# Side-chain changes in a minibinder against a bacterial four-helix bundle protein

The target was a bacterial four-helix bundle protein.

Target sequence: MNIWKEIMFAIDEVYKITSIFPKEEKYGIAMQMRRSAVSVASNVAEGCARYGKQEKIRFFTISKSSLSELDAQIEISFRLGFIKDNEYNQMIDKLERISCMLQGLINSQKKAKLLSCANT

Starting binder sequence: DEVEFARALHRLLQRLIGNGELEDAEELYKAFETMVKEVAKHGDPEIVRELREQVEDAKAQLRALAQ

Here is the predicted structure of the unmutated complex.
Amino acid sequence: MNIWKEIMFAIDEVYKITSIFPKEEKYGIAMQMRRSAVSVASNVAEGCARYGKQEKIRFFTISKSSLSELDAQIEISFRLGFIKDNEYNQMIDKLERISCMLQGLINSQKKAKLLSCANT
Amino acid sequence: DEVEFARALHRLLQRLIGNGELEDAEELYKAFETMVKEVAKHGDPEIVRELREQVEDAKAQLRALAQ
């Protein structure tokens, strides 16, 4: 599974959904959601580029925290009536999928570290 | 694939620049530049050259937007 494709699709959706938010939210929750979504991608990229496994885990964990922030912002926007049921459910499902993939990346770094020590 | 991810970041970055989303584009630019440096360590020289050109082009575009 290509986590990068999933993240980019989610960011695209966030920008589309927030483009129809009330004008008052352009610099409010709409901007916050867009920044959280971009942060998910940027922290995955940082984690991929880092040499050390601990640094990779740190950045993937920050990415997962940004995803949790985005999830909360989607919930708030849904409760305020800015996002309809269909769009809300699709976004929550996408974020849950990405969260699982991020946790898989984190776990794979922990396993690889342990296996390396055992083989040495 | 690191090349595939770098290319996806570039496409999103171009969209953000085109929309005038300067702060988000600047954050994504840093990630794109970082990913291209990782690709350059062991990537195909022609692909690396292409990606480095894209990094420089995006940097110039962001400077123009900031004015």

All structures and binding outcomes here are computed predictions, with no affinity measurements behind them.

## R15Q/M35L/V39I

The first variant changed R15 in the binder's first helix and M35 and V39 in its second. The starting design had no reliable placement on the target, so these residues had no assignable partners. With these changes, affinity was predicted to stay about the same. The variant's placement was equally uncertain, and the starting design was retained.

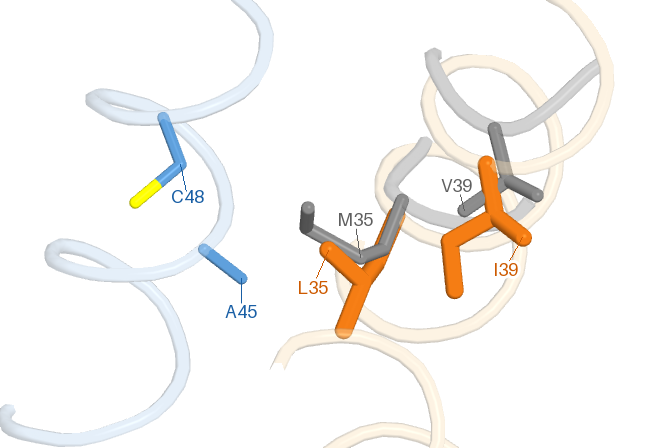
M35L and V39I with target A45 and C48, showing old side chains in gray, new ones in orange and target residues in blue. Throughout, dashed lines are the polar contacts of just the one model drawn; some don't hold up in repeat predictions, and the text doesn't count them.

## F5I/T34K/M35W

These changes replaced F5 in the binder's first helix and T34 and M35 in its second, none with known partners. The variant was expected to come out behind the starting design. It also lacked a dependable binding mode, so no contact could explain the decline.

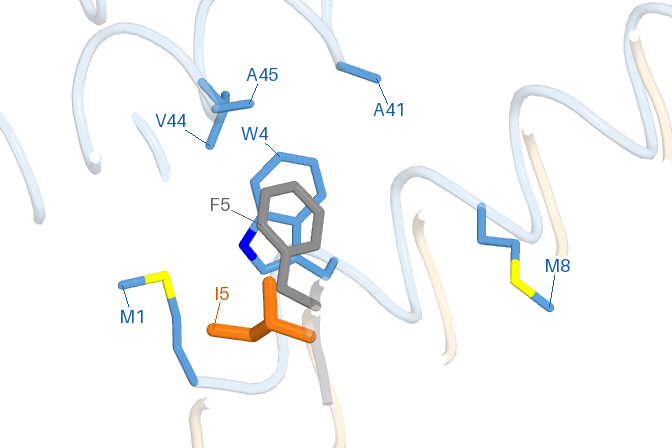
F5I with target residues including W4, M8, V44 and A45.

## R15S/E27G

One charged side chain was removed from each binder helix, again at positions without established contacts. Predicted binding suffered, and the placement remained unresolved. Serine and especially glycine favor helices less than the residues they replaced, which may have contributed.

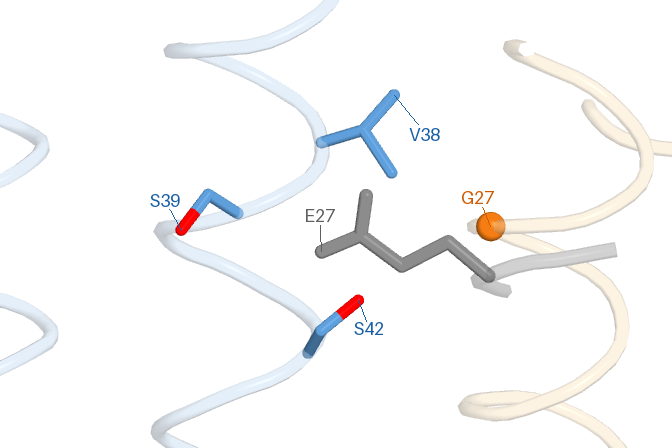
E27G with target V38, S39 and S42.

## L28A/E38K/K41D

This variant shortened L28 and reversed the charges of E38 and K41, all in the binder's second helix and all without defined partners. Affinity was predicted to hold roughly steady. No credible interface emerged, and the starting design remained the best design so far.

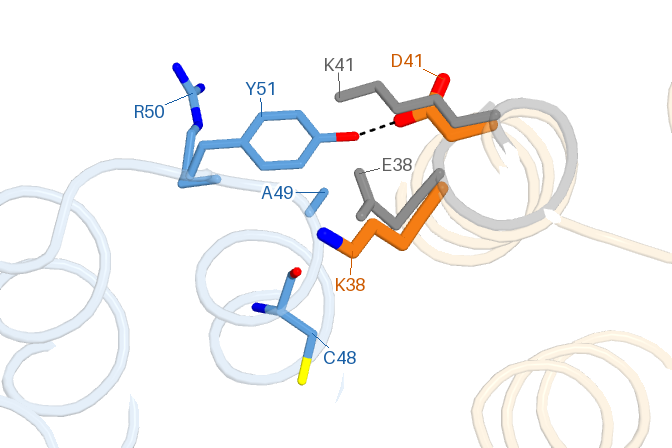
E38K and K41D with target C48, A49, R50 and Y51.

## T34D/E38H

Binder T34 and E38, a turn apart on the second helix, likewise had no assignable contacts. If tested, this variant was expected to come out far ahead of the starting design, and it became the best design so far.

The binder now adopted a defined position. Its D34 formed a salt bridge with target R50, despite also lying against the like-charged target E46, while its H38 rested on target A49. An acid able to reach R50 and a compact ring beside a small alanine plausibly anchored this end of the helix, although neither change was tried alone.

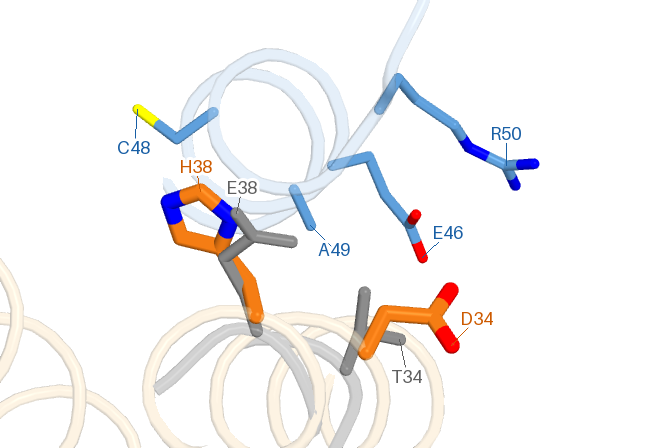
T34D and E38H with target E46, C48, A49 and R50.

## E4F/L16Y/D34R

In the binder's first helix, E4 had touched target W4 and L16 had touched target V38, while binder D34 had paired with target R50. Modelled binding suffered greatly with these changes, and the defined placement disappeared. Arginine would bring a positive charge toward R50 in place of the salt bridge, though the two new aromatic rings may also have fitted poorly.

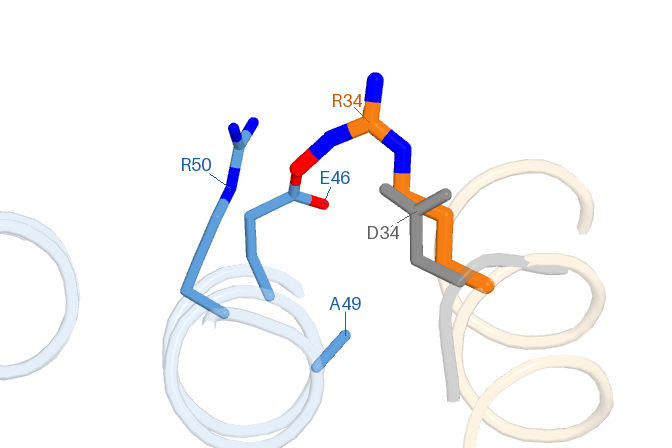
D34R with target E46, A49 and R50.

## F5E/A31R

Binder F5 had sat among target W4, V44, A45 and C48, and binder A31 against target S42 and E46. After these replacements, affinity was predicted to fall sharply. The model could no longer place the binder reliably. Glutamate probably carried a charge into a nonpolar patch, and arginine may have been too large for the space alanine had occupied.

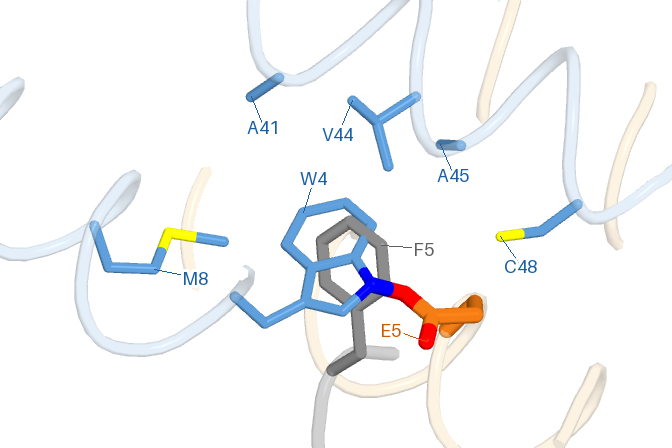
F5E with target W4, M8, A41, V44, A45 and C48.

## E4D/A8I

Binder E4 and A8, on successive turns of the first helix, had both touched target W4, with A8 also reaching target M8. The variant was expected to finish far behind the best design so far. Its position on the target was uncertain. Isoleucine branches close to the backbone and may have crowded this contact, but its effect could not be separated from that of the shorter acid.

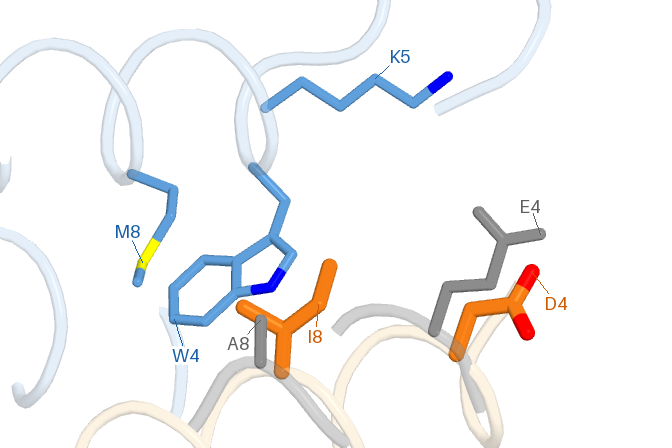
A8I and E4D with target W4, K5 and M8.

## E4A/R15S/D24Q

Binder E4 had touched target W4, and binder R15 had formed a salt bridge with target D12 while lying against target Y15. Binder D24, in the second helix, had paired with target R35. Computed binding suffered severely.

Binder A4 still met W4, and binder Q24 hydrogen-bonded to the backbone of R35 and touched target R35 and V38. Binder S15, however, kept no stable contact. Serine was presumably too short to replace arginine's pairing with D12, although the salt bridge to R35 had gone as well.

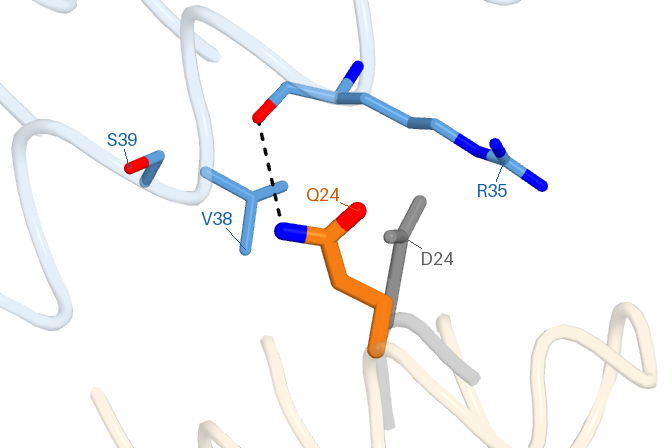
D24Q with target R35, V38 and S39.

## E27R/M35L

In the binder's second helix, E27 had rested against target S42 and M35 against target C48. With both replaced, affinity was predicted to increase, and the variant became the best design so far.

The new side chains explained little directly: binder R27 lay near the like-charged target R35, and binder L35 only grazed target A45, C48 and A49. Elsewhere, binder H38 gained a hydrogen bond to target Y51, and both H38 and binder K41 settled against that tyrosine, while binder L9 left target A45. A shift of the helix toward Y51 may have produced the gain. M35L had brought no evident benefit in the first variant, which lacked a defined interface.

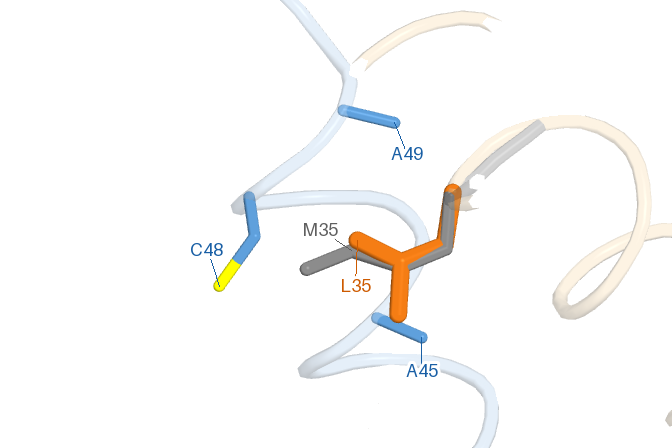
M35L with target A45, C48 and A49.

## D1I/L28H

The binder's N-terminal D1 had brushed target N2 and W4, whereas binder L28 had sat firmly against target V38 and S42. In a test, this variant was expected to trail the best design so far by a wide margin.

Binder I1 remained marginal, and binder H28 hydrogen-bonded to S42 but gave up leucine's nonpolar packing. Binder E21 also lost its hydrogen bond to target Y15, and binder E23 its salt bridge to target R35. The polar ring probably fitted poorly beside V38 and disturbed the neighboring contacts.

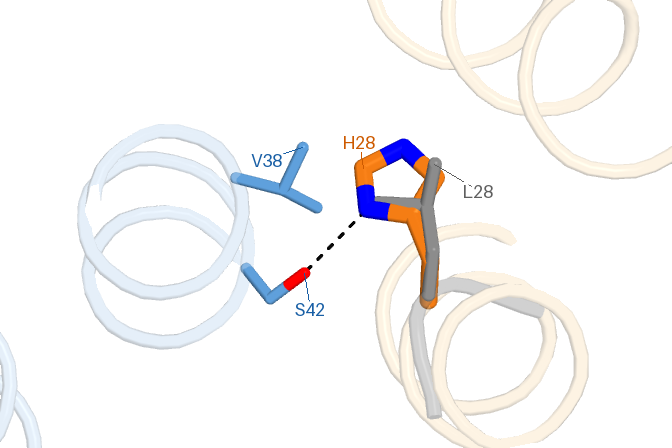
L28H with target V38 and S42.

## E2Q/L35Q

Binder E2 had made only light contact with target C48, and binder L35 with target A45, C48 and A49. Predicted binding suffered heavily, and no trustworthy placement remained. Such light contacts did not readily explain the loss. Leucine may have helped to seal a nonpolar surface or support the binder's own fold, roles that glutamine would fill poorly.

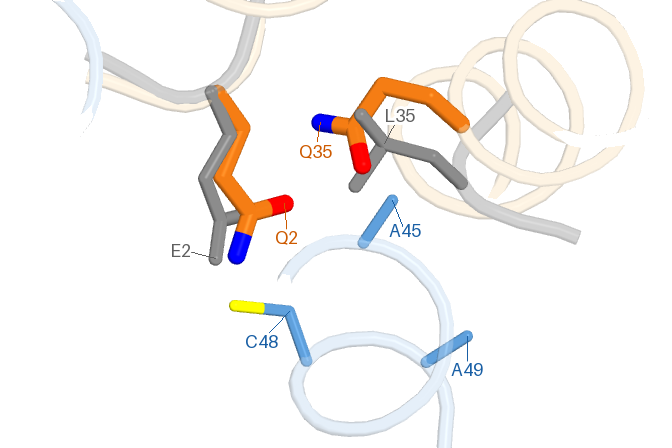
L35Q and E2Q with target A45, C48 and A49.

## E2L/E4D/A8R

All these changes fell in the binder's first helix, where E2 had grazed target C48, E4 had touched target W4, and A8 had touched target W4 and M8. Affinity was predicted to stay about level, and the best design so far was kept.

Binder L2 lay against W4 and C48, and binder D4 hydrogen-bonded to W4. Binder R8 touched M8 and the like-charged target K5, and binder H38 gained a hydrogen bond to the backbone of target A49. The added contacts may have offset the repulsion. Because a flexible arginine was tolerated at position 8, the earlier E4D/A8I loss more likely reflected isoleucine's shape than its size.

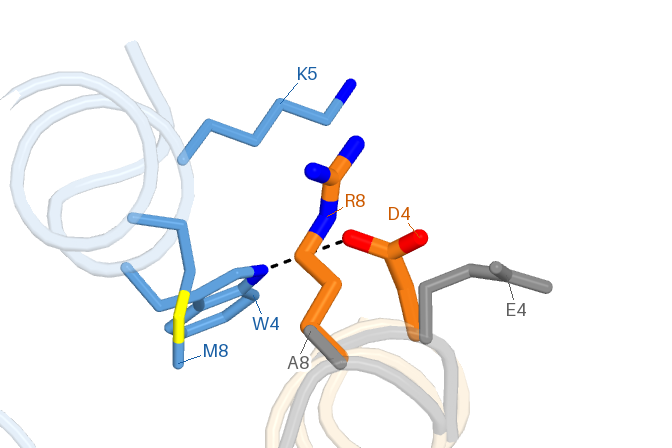
A8R and E4D with target W4, K5 and M8.

## E4D/N19H

Binder E4 had contacted target W4, and binder N19, at the end of the first helix, had skimmed target Y15. This variant was expected to come out well behind the best design so far.

Binder D4 kept its contact with W4, but binder H19 found no lasting partner. Binder L12 separated from target M8, and binder E21 lost its hydrogen bond to Y15. Since E4D had just been tolerated in another combination, histidine was the likelier cause.

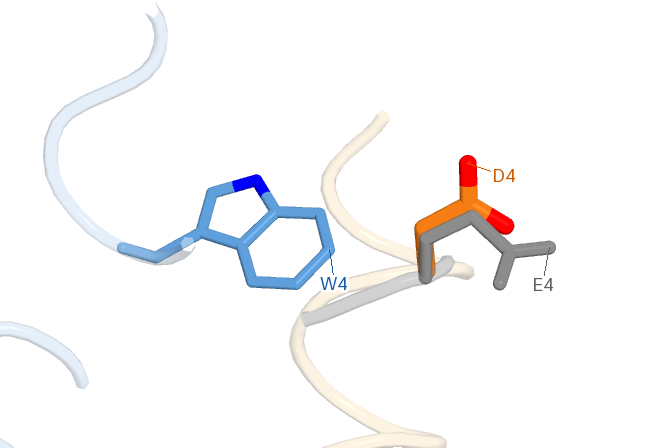
E4D with target W4.

## E4L/E21K/L35A

Binder E4 had touched target W4, and binder L35 had lightly met target A45, C48 and A49. Binder E21, in the loop between the helices, had hydrogen-bonded to target Y15. Modelled binding suffered badly, and the binder's position became uncertain. Lysine could not accept a hydrogen bond as glutamate had, and alanine removed nonpolar bulk at position 35. Either could have contributed, as could E4L.

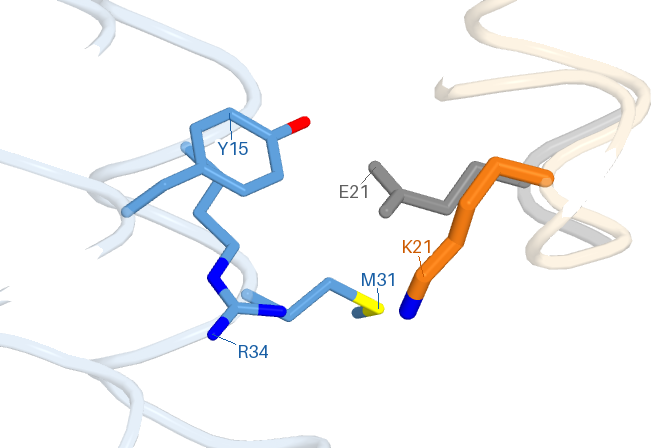
E21K, overlaid on the earlier design's pose, with target Y15, M31 and R34.

## R15L/N19H

Binder R15 had paired with target D12 and leaned on target Y15, which binder N19 had also brushed. With these changes, affinity was predicted to drop steeply.

Neither new side chain held a consistent contact. Binder L12 left target V38, and the hydrogen bond from binder E21 to Y15 disappeared, as in the previous N19H variant. Histidine may again have unsettled the loop, with the missing salt bridge to D12 adding to the cost.

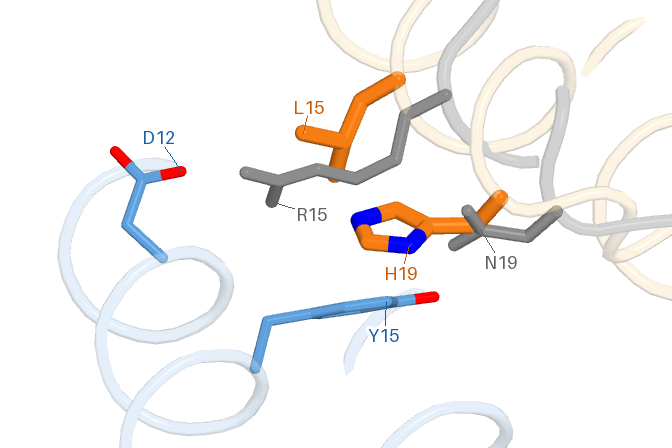
R15L and N19H with target D12 and Y15.

## F5R/L12M/L28Q

These changes altered much of the binder's nonpolar face. Its F5 had contacted target W4, V44 and A45, its L12 target M8, I11 and V38, and its L28 target V38 and S42. The variant was expected to fall far short of the best design so far.

No dependable complex was obtained. Methionine was a conservative replacement, so the charge at position 5 and the amide at position 28 were the likelier causes, consistent with the earlier variants containing F5E and L28H.

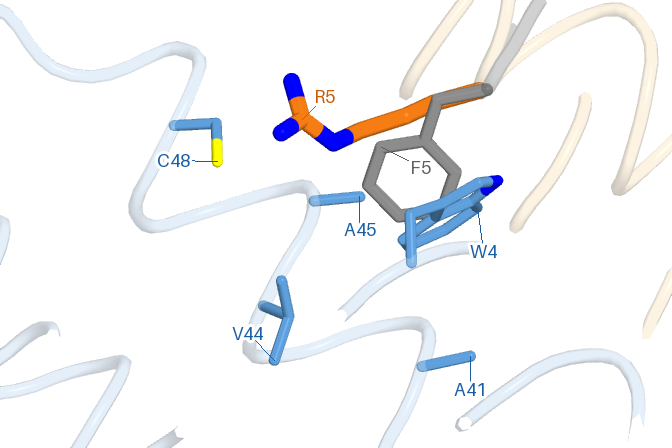
F5R with target W4, A41, V44, A45 and C48.

## E2N/N19R/D24N

Binder E2 had grazed target C48, binder N19 had grazed target Y15, and binder D24 had formed a salt bridge with target R35. Predicted binding improved, and this variant became the best design so far.

Binder N2 remained peripheral. Binder R19 lay against Y15 despite the nearby positive charge of target R34, and binder N24 traded the salt bridge for contact with target V38. Binder F5, L16 and R27 gained contacts with target C48, Y15 and R35, respectively, while binder L12 left V38 and binder R15 left Y15.

Arginine's long side chain may have covered the tyrosine better than asparagine or histidine had, though no change was isolated. The salt bridge at position 24 was evidently dispensable here, which pointed further toward R15S in the earlier E4A/R15S/D24Q loss.

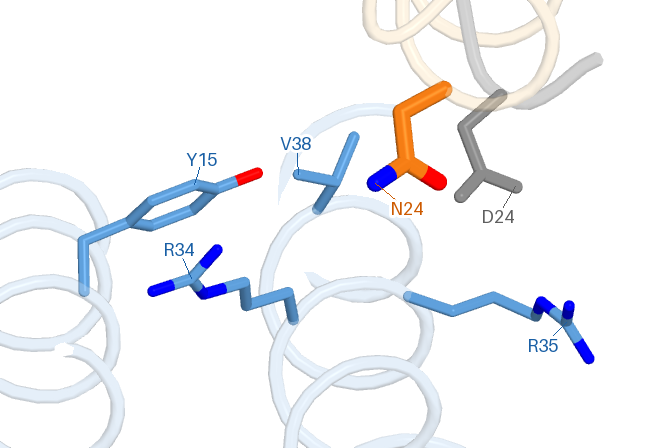
D24N with target Y15, R34, R35 and V38.

## N24R/D34H

Binder N24 had touched target V38, and binder D34 had paired with target R50 while lying against target E46. After these changes, affinity was predicted to decrease greatly.

Binder R24 touched target R35 and V38, and binder H34 hydrogen-bonded to E46, but the salt bridge to R50 was gone. Binder L16, R27 and L28 lost contacts with target Y15, R35 and V38, respectively. As with D34R, removing the acid probably weakened an anchor, and another arginine near R35 may have displaced its neighbors.

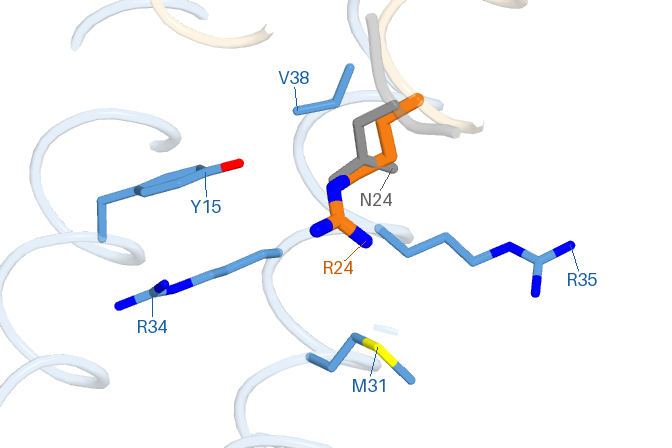
N24R with target Y15, M31, R34, R35 and V38.

## The final design and what the target favors

The best design overall carried T34D/E38H, E27R/M35L and E2N/N19R/D24N. It had a confidently modelled interface and was predicted to bind far better than the starting design.

Final binder sequence: DNVEFARALHRLLQRLIGRGELENAERLYKAFEDLVKHVAKHGDPEIVRELREQVEDAKAQLRALAQ

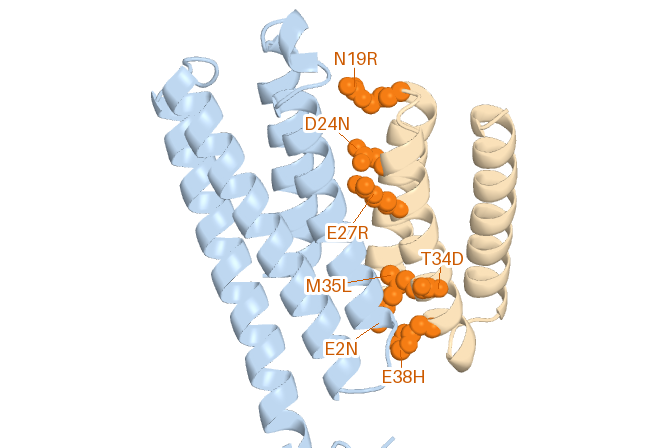
The whole final complex, with the target in pale blue, the binder in pale orange and side chains that differ from the start as orange spheres.

The predictions favored a nonpolar center. Binder F5 supplied an aromatic ring against target W4, M8, V44, A45 and C48. Binder L9, L12, L16 and L28 together covered target M8, I11, Y15, V38 and S42, and binder L35 met target C48 and A49. A small alanine suited binder position 31, against target S42 and E46.

Around this center, the models favored an acid at binder position 34 for target R50, with binder H38 and K41 against target Y51. At the other end, they favored binder R15 paired with target D12, binder R19 against target Y15, and binder E21 bonded to both Y15 and target R34. A neutral asparagine at binder position 24 sufficed beside target V38.

Since every variant combined changes, the cautions are inferences. The predictions argued against charge at binder position 5, polar residues at 28 and 35, isoleucine at 8, histidine at 19, and arginine at 24 or 31. They also disfavored removing the charged partners at 15, 21 and 34, even where a replacement offered a new hydrogen bond.